Editing a nanobody against a SWIM zinc finger protein

The starting design is a 119-residue nanobody that lays its three CDRs and part of its framework across the strands and an adjoining helix of its target, a SWIM zinc finger family protein from an unclassified Cenarchaeum. Every structure here is a prediction, and every verdict on binding comes from scoring those models rather than from measurement.

Target sequence: MNSREERGQAIAQRKNQIHRIDNTNYQANSQSSNKQYDIISIEYGWTCSCPDHRFRHVCCKHIHAVEISRKMREAVQKTVTIR

Starting nanobody: EVQLLESGGGLVQPGGSLRLSCAASGRTFGILWMAWFRQAPGKERELVSEINSRNPPDYADSVKGRFTISRDNSKNTLYLQMNSLKPEDTAVYYCNALIRVRGLGYEYWGQGTLVTVSS

This is the structural model for those sequences.
């Protein structure tokens, strides 16, 4: 797991760092400033307003965090439904 | 269906200034981000600066202190003020917008405007 994935996992596990607006629109707190970033669904994945994603064209820690947060929510829902 | 039209490019001497404009028309509500990119011959297109409604503008390190991005929402126009121009700023400059429609983001690009910085 690369550094961005590790940081994304840490963000997803902290309280109140990822805010879900809906299934296609998330917000993430910056981990180094008071800024917030938008994570928006696009045709082939996600885009994020953070400088790492925008200037380097990489899957930033915020996109990783959103993807992990979605998987965590899905796992909880499956447990409730199966029971 | 957004059209982006850049203008203001040209030939300028090192140390000179230019102001680029990008007029947005069509379905302009829903614009989340607007940005300037540039592409020099033989190089990949790179982000120069972007502006959104949430955070202060961001700039590439190579242009900080020299370039200023701004947006006039009443005219749906994005600007890039370029000061202290250097030969390495020579490129085609492109306007870019991200627009969210029914939950999906769509990118739109202008055709570009050429900036040449040469003595």
């Amino acid at each position: 797991m690369n550094s961005r994935e590790e940081r994304g996992q840490a963000i997803a596990q902290r309280k109140n760092q990822i805010h879900r607006i809906d299934n296609t629109n998330y917000q993430a707190n910056s981990q180094s400033s008071n800024k917030q970033y938008d994570i928006i669904s696009i045709e082939y994945g996600w885009t994020c307003s953070c400088p790492d994603h925008r200037f380097r064209h990489v899957c930033c820690k915020h996109i990783h965090a959103v993807e992990i947060s979605r998987k965590m929510r899905e796992a909880v829902q499956k447990t409730v439904t199966i029971r | 269906e957004v059209q982006l039209l850049e203008s203001g490019g040209g030939l300028v001497q090192p140390g000179g200034s230019l102001r680029l404009s990008c007029a947005a028309s069509g379905r302009t509500f829903g614009i989340l981000w607007m940005a300037w990119f540039r592409q020099a011959p033989g190089k990949e297109r790179e982000l120069v600066s972007e502006i959104n409604s949430r955070n202060p503008p961001d700039y590439a390190d190579s242009v900080k202190g020299r370039f200023t991005i701004s947006r006039d929402n009443s005219k749906n126009t994005l600007y890039l003020q370029m000061n202290s121009l250097k030969p390495e700023d020579t490129a085609v400059y492109y306007c870019n917008a991200l627009i969210r429609v029914r939950g999906l983001g769509y990118e739109y690009w202008g055709q570009g405007t050429l900036v040449t910085v040469s003595s």

Numbering runs sequentially along each chain and follows no antibody scheme. The binder's Trp33, Leu47, Glu50 and Glu107 gather around the target's helical Arg54, with the neighbouring Phe55 against binder Leu47 and Asp58. CDR2, which has an Arg54 of its own, meets the target's Lys35, Gln36 and Asp38. CDR3 reaches from target Asp22 to Ile42, pairing its backbone with that of Ser41. Each round edits the reference, meaning the best design so far.

1. The first edit is Pro56→Trp in CDR2, where the proline only grazes target Lys35. The modelled interface deteriorates sharply, and the starting design remains the reference. The variant has no reliable placement on the target, so there are no contacts to explain why. Replacing proline may loosen the loop, at least in this sequence context.

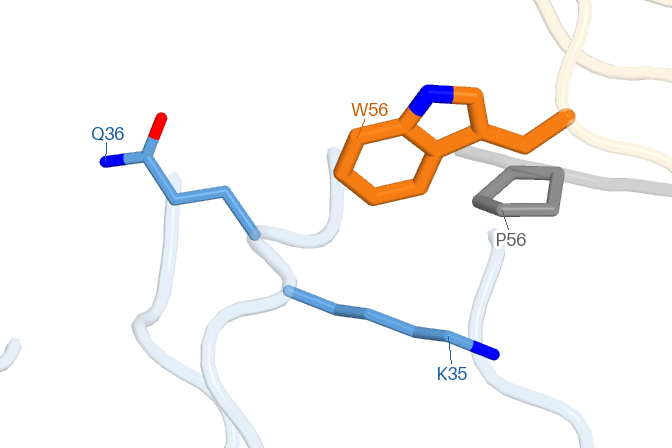
Pro56→Trp overlaid on the reference pose near target Lys35 and Gln36, with the old side chain gray, the new one orange and target residues blue. The close-ups each come from a single predicted structure, whose polar contacts are dashed; the discussion ignores those that don't recur across predictions.

2. Next comes Glu50→Ile + Arg54→Ile + Asp58→Tyr. Glu50 forms a salt bridge with target Arg54, the binder's Arg54 engages target Gln36 and Asp38, and Asp58 rests against target Phe55. Predicted affinity is far lower, and the edits are dropped. No dependable pose emerges. Replacing ion-paired residues with greasy ones is a plausible cause, but the edits cannot be separated.

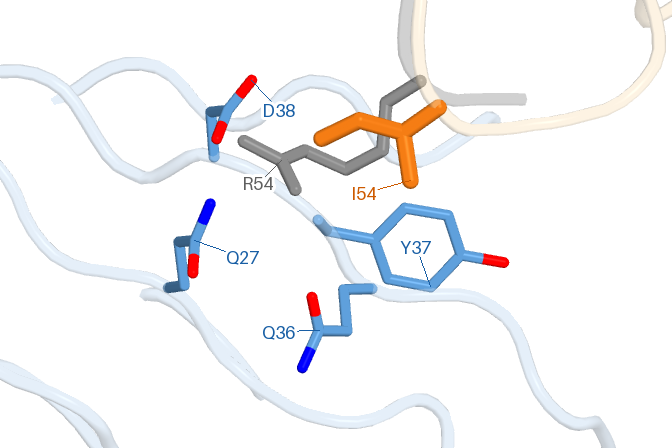
The binder's Arg54→Ile beside target Gln27, Gln36, Tyr37 and Asp38.

3. Arg100→Tyr replaces a CDR3 residue that pairs with target Asp22, hydrogen-bonds to Thr24 and lies over Asn25 and Ile40. The variant scores about level with the reference, which stays. Tyrosine hydrogen-bonds to both Asp22 and Thr24 and covers the same surface. Binder Leu98 and Arg54 pick up target Ile40 and Gln27 respectively, while Leu104 leaves target Ser41. A long side chain with a suitable hydrogen-bonding tip apparently serves here without a charge.

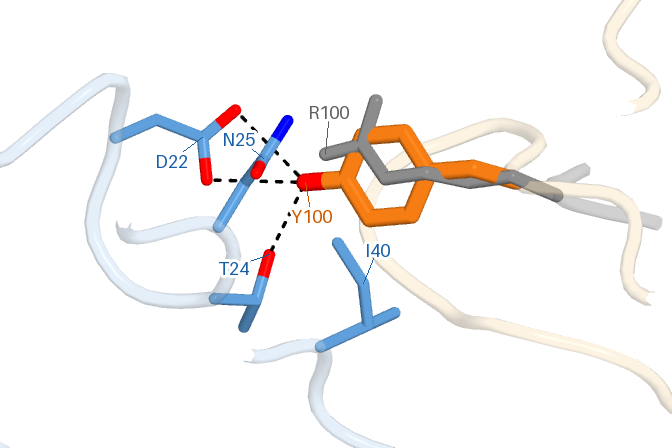
Arg100→Tyr among target Asp22, Thr24, Asn25 and Ile40.

4. This round combines Trp33→Asp + Glu50→Tyr + Pro56→Trp. Trp33 covers target Thr47, Cys48, Ser49 and Arg54, Glu50 pairs with that arginine, and Pro56 skims target Lys35. The modelled interface improves, and this becomes the reference. Asp33 now supplies a salt bridge to target Arg54, while Tyr50 lies against target Ser49, Arg54 and Phe55 and hydrogen-bonds to the Ser49 backbone. In effect, the acid and the aromatic ring have traded places. Trp56 leans on target Lys35 and Gln36, and binder Ser53 gains a hydrogen bond to target Asp38, although binder Arg54 releases Gln36 and Asn55 slips off Lys35. No edit can be credited alone, but the tryptophan that scored poorly in round 1 is accommodated in this company.

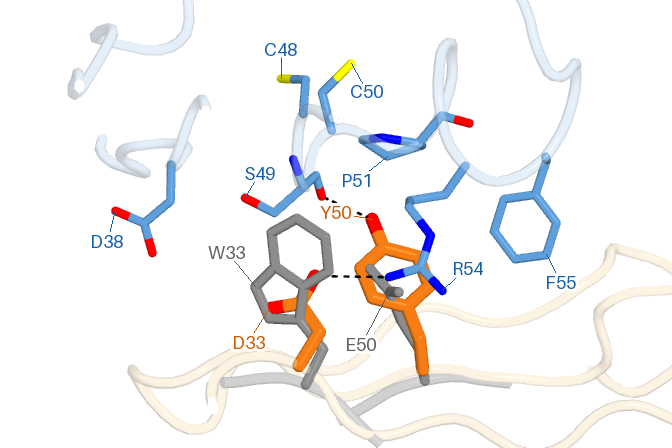
Trp33→Asp + Glu50→Tyr with target Asp38, Cys48, Ser49, Cys50, Pro51, Arg54 and Phe55.

5. Leu104→Lys alters a CDR3 side chain lying along target Ser41, Ile42 and Glu43. It is predicted to diminish binding greatly and is not kept. The model cannot settle on a docking position. Although Glu43 offers an opposite charge, the likely need here is a nonpolar partner for Ile42.

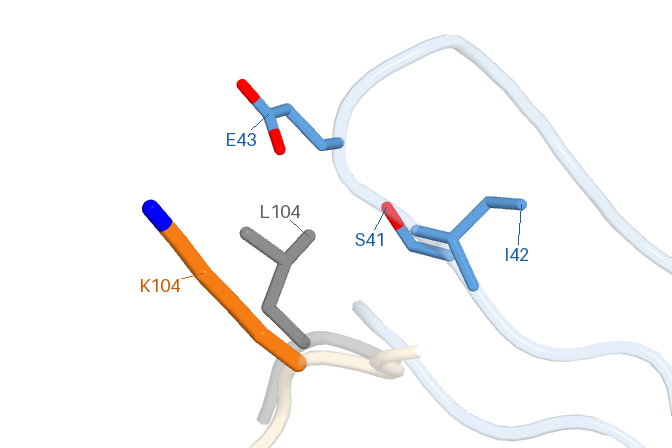
Leu104→Lys next to target Ser41, Ile42 and Glu43.

6. With Asn52→Tyr, the edit falls on a CDR2 residue in only glancing contact with target Gln36 and Ser49. Predicted affinity is higher, and the tyrosine is carried forward. Its ring lies against target Tyr37 and Ser49, probably filling space that asparagine left open. The surroundings shift too: binder Asp58 trades target Phe55 for a salt bridge to Lys35, and binder Arg54 loses its ion pair with target Asp38.

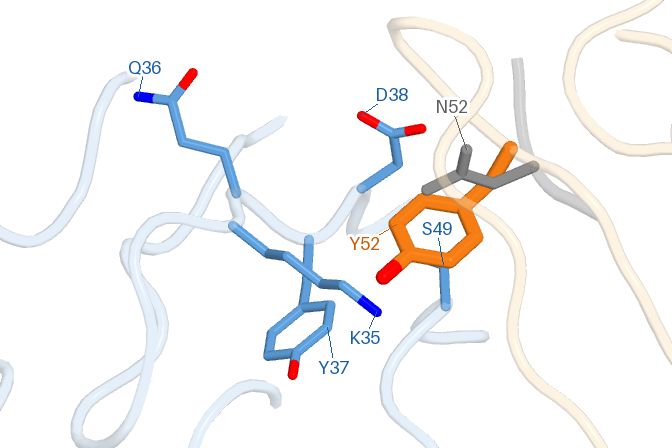
Asn52→Tyr with target Lys35, Gln36, Tyr37, Asp38 and Ser49.

7. Tyr52→His + Ser53→Arg changes that ring, seated against target Tyr37 and Ser49, and a serine at the edge of target Asp38. The pair scores above the reference and replaces it. His52 hydrogen-bonds to Asp38 and Ser49, and Arg53 forms a salt bridge with Asp38. Binder Tyr50 also reaches target Pro51, while Asp58 gives up target Lys35. The gain plausibly comes from providing the Asp38 carboxylate with donors and a countercharge, though each edit's share is unknown.

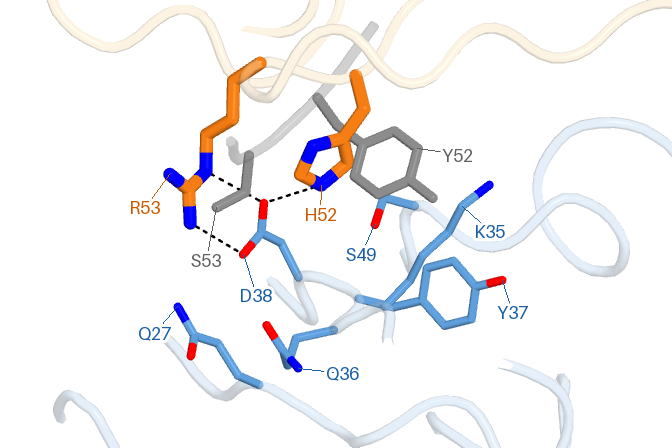
Tyr52→His + Ser53→Arg near target Gln27, Lys35, Gln36, Tyr37, Asp38 and Ser49.

8. In Leu32→Met + Asp58→Trp, the leucine sits against target Ile40 and the aspartate brushes target Pro51 and Phe55. Together the edits are expected to hurt badly, so the reference stands. The predicted placement is unreliable, and this round alone cannot say which edit is responsible.

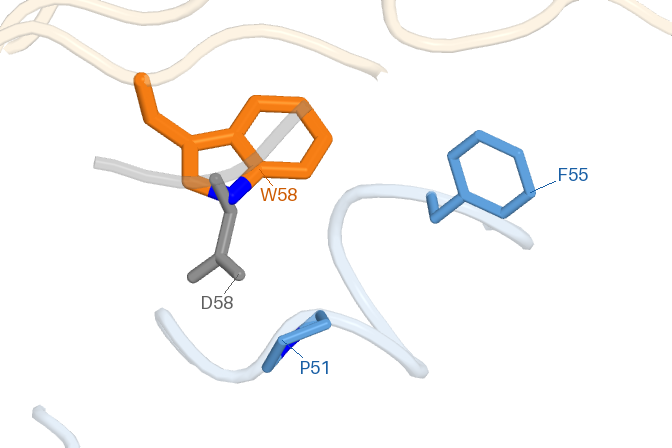
Asp58→Trp beside target Pro51 and Phe55.

9. Tyr50→Glu + Arg53→Ser restores two starting residues. Tyr50 spans target Ser49, Pro51, Arg54 and Phe55, and Arg53 pairs with target Asp38. The variant scores far below the reference and is discarded. It yields no trustworthy pose. With binder Trp33 already gone, neither position 33 nor 50 offers a ring, and two acids sit close together; either this or the loss of Asp38's countercharge could be costly.

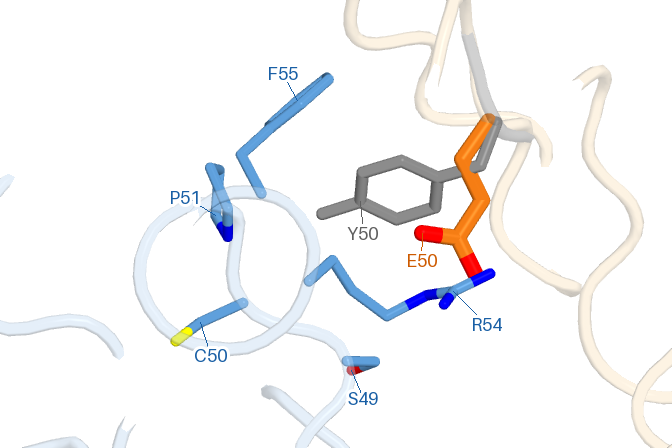
Tyr50→Glu overlaid on the reference pose, with target Ser49, Cys50, Pro51, Arg54 and Phe55.

10. This round tries Leu32→Trp + Asp58→Tyr + Tyr59→Phe + Arg100→Ser. Leu32 contacts target Ile40, Asp58 and Tyr59 lie at the fringe of target Phe55, and Arg100 holds target Asp22, Thr24, Asn25 and Ile40. The modelled interface deteriorates markedly, and nothing is retained. Trp32 reaches target Asp38 as well as Ile40, Tyr58 covers target Pro51 and Phe55, and Phe59 stays marginal. Binder Tyr50 swaps Pro51 for a hydrogen bond to the target's Cys50 backbone. Ser100, however, makes no lasting contact, and binder Leu104 leaves target Ser41 and Ile42. The added aromatic surface seems unable to offset a loosened CDR3.

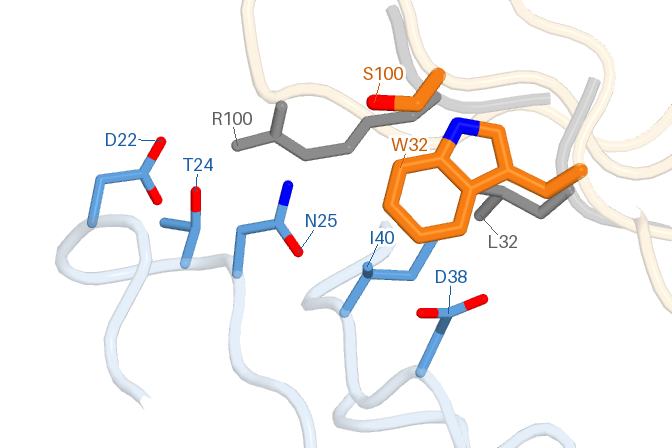
Arg100→Ser + Leu32→Trp with target Asp22, Thr24, Asn25, Asp38 and Ile40.

11. Leu104→Val shortens the side chain resting on target Ser41 and Ile42. Predicted affinity is essentially unchanged, and the reference keeps its leucine. Valine gives up Ser41 but still meets Ile42. Set beside the lysine of round 5, this suggests that nonpolar character matters more here than length.

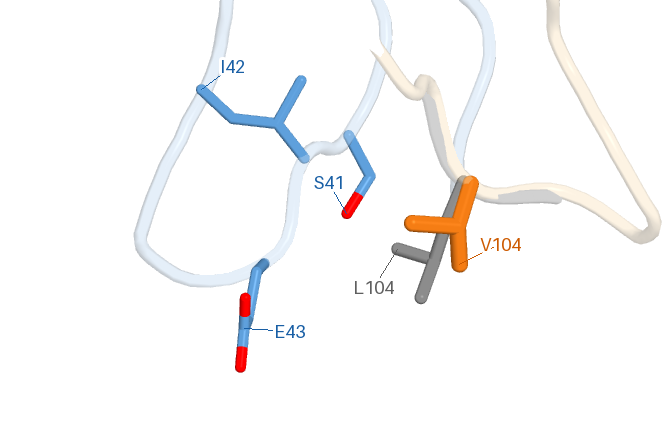
Leu104→Val alongside target Ser41, Ile42 and Glu43.

12. Asp58→Trp is now tried alone, again replacing a light contact with target Pro51 and Phe55. It is predicted to diminish binding severely and is set aside. As in round 8, no credible pose appears, so the tryptophan is enough to account for that result without the methionine. The indole may be too bulky for this edge of the helix.

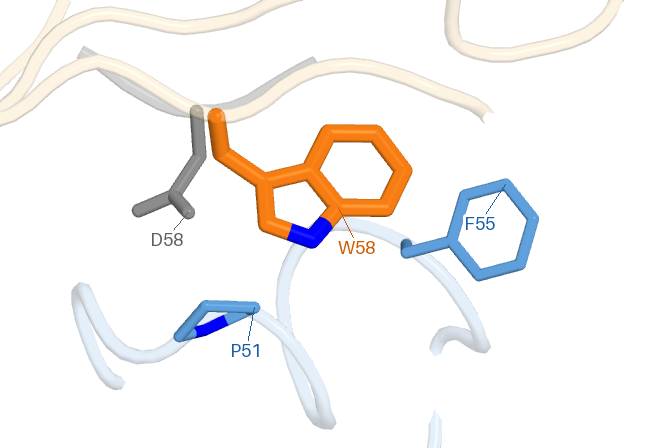
Asp58→Trp near target Pro51 and Phe55.

13. Asn96→Ser + Arg100→Lys edits a residue just within reach of target Arg54 and the arginine spanning target Asp22, Thr24, Asn25 and Ile40. Predicted affinity is much lower, leaving the reference in place. Ser96 has no persistent partner, Lys100 merely skims Asn25 and Ile40, and binder Leu104 loses target Ile42. Lysine keeps the charge but not the bonds to Asp22 and Thr24, perhaps because it lacks the broad, flat end of arginine or tyrosine. The serine may contribute too.

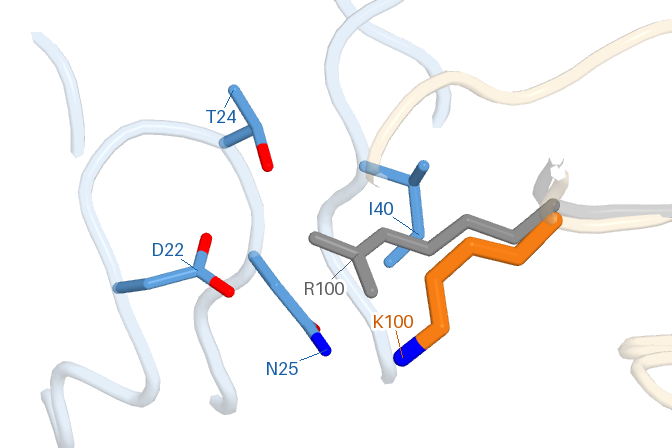
Arg100→Lys among target Asp22, Thr24, Asn25 and Ile40.

14. Tyr50→Met + Gly103→Ser replaces the ring over target Ser49, Pro51, Arg54 and Phe55, and a glycine whose backbone hydrogen-bonds to target Thr24. This variant scores far below the reference and goes no further. Ser103 keeps the backbone bond and adds contact with Thr24, and binder Glu107 pairs with target Arg54. Met50, though, touches only that arginine. Losing tyrosine's broad coverage and its bond to the Ser49 backbone is the likelier cause.

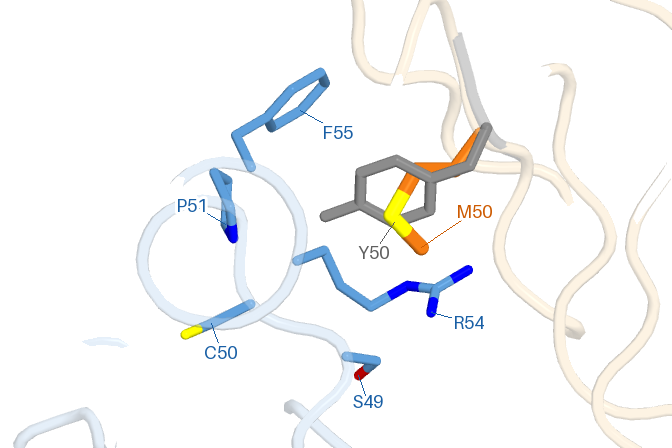
Tyr50→Met with target Ser49, Cys50, Pro51, Arg54 and Phe55.

15. The next set is His52→Asp + Val101→Arg + Leu104→Val + Gly105→Ala. His52 hydrogen-bonds to target Asp38 and Ser49, Val101 has no regular partner, Leu104 lies on target Ser41 and Ile42, and Gly105 pairs with the Ser41 backbone. The combination is predicted to boost binding and becomes the reference. Asp52 only grazes Ser49, Arg101 stays free, Val104 retains Ile42, and Ala105 preserves the backbone bond. Meanwhile, binder Arg53 adds packing against target Asp38, and binder Arg54 returns to target Gln36, hydrogen-bonding to its backbone. The edited residues' own contacts do not explain the gain, and valine alone was neutral. Better-seated CDR2 arginines or a stiffer CDR3 are possibilities.

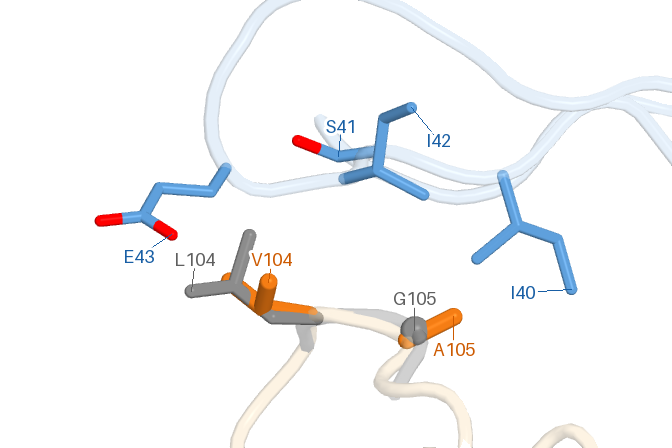
Leu104→Val + Gly105→Ala along target Ile40, Ser41, Ile42 and Glu43.

16. Tyr50→Arg + Asp52→Gln + Arg100→Phe changes the ring covering target Ser49, Pro51, Arg54 and Phe55, the acid near Ser49, and the partner of target Asp22 and Thr24. These edits are expected to hurt greatly and are not adopted. The model finds no convincing arrangement. Arg50 would face the like charge of target Arg54, and Phe100 lacks the hydroxyl available to tyrosine in round 3, but neither explanation is tested separately.

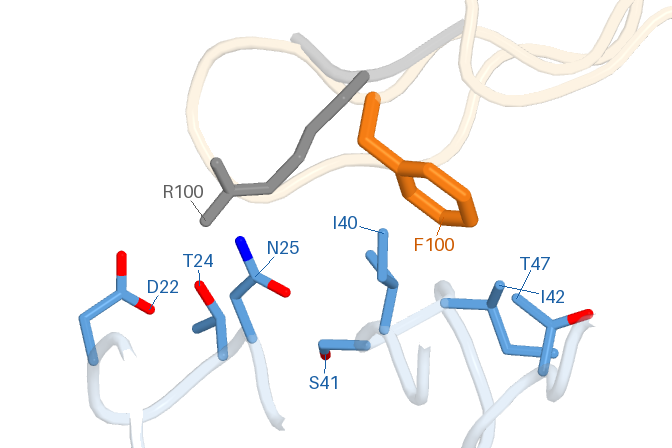
Arg100→Phe overlaid on the reference pose, with target Asp22, Thr24, Asn25, Ile40, Ser41, Ile42 and Thr47.

The best design overall comes from round 15. It scores far above the start, with a confidently predicted interface, and carries Trp33→Asp + Glu50→Tyr + Asn52→Asp + Ser53→Arg + Pro56→Trp + Val101→Arg + Leu104→Val + Gly105→Ala.

Final nanobody: EVQLLESGGGLVQPGGSLRLSCAASGRTFGILDMAWFRQAPGKERELVSYIDRRNWPDYADSVKGRFTISRDNSKNTLYLQMNSLKPEDTAVYYCNALIRRRGVAYEYWGQGTLVTVSS

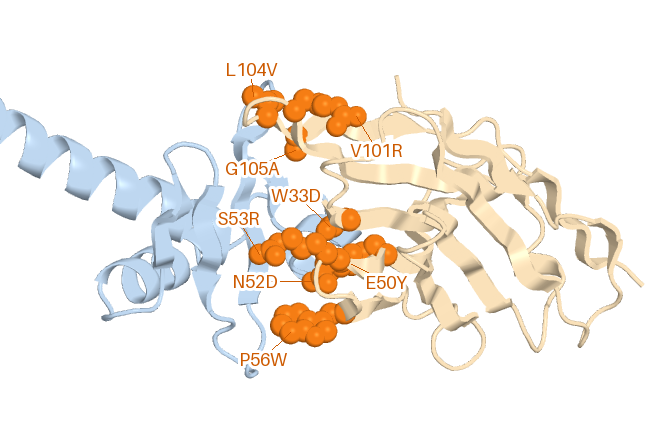
The whole final complex, with the target pale blue, the binder pale orange and side chains that differ from the start as orange spheres.

At the target's helix, the predictions favor an acid at binder position 33 to pair with Arg54 and a tyrosine at 50 to cover Ser49, Pro51, Arg54 and Phe55, with binder Leu47, Asp58 and Ala60 completing the rim. Around target Gln36 and Asp38, they favor binder arginines at 53 and 54. Position 52 accepts varied side chains, while tryptophan at 56 is favored only together with the edits at 33 and 50.

Across the target's strands, the models prefer a long, flat-ended hydrogen-bond donor at binder position 100, arginine or tyrosine, for Asp22 and Thr24. They retain binder Leu32 against target Ile40, leucine or valine at 104 against Ile42, and backbone bonds from 103 and 105 to Thr24 and Ser41. They argue against tryptophan at 58 and lysine at 104 and, on the less direct evidence of combined edits, against giving up Tyr50 or placing serine, lysine or phenylalanine at 100.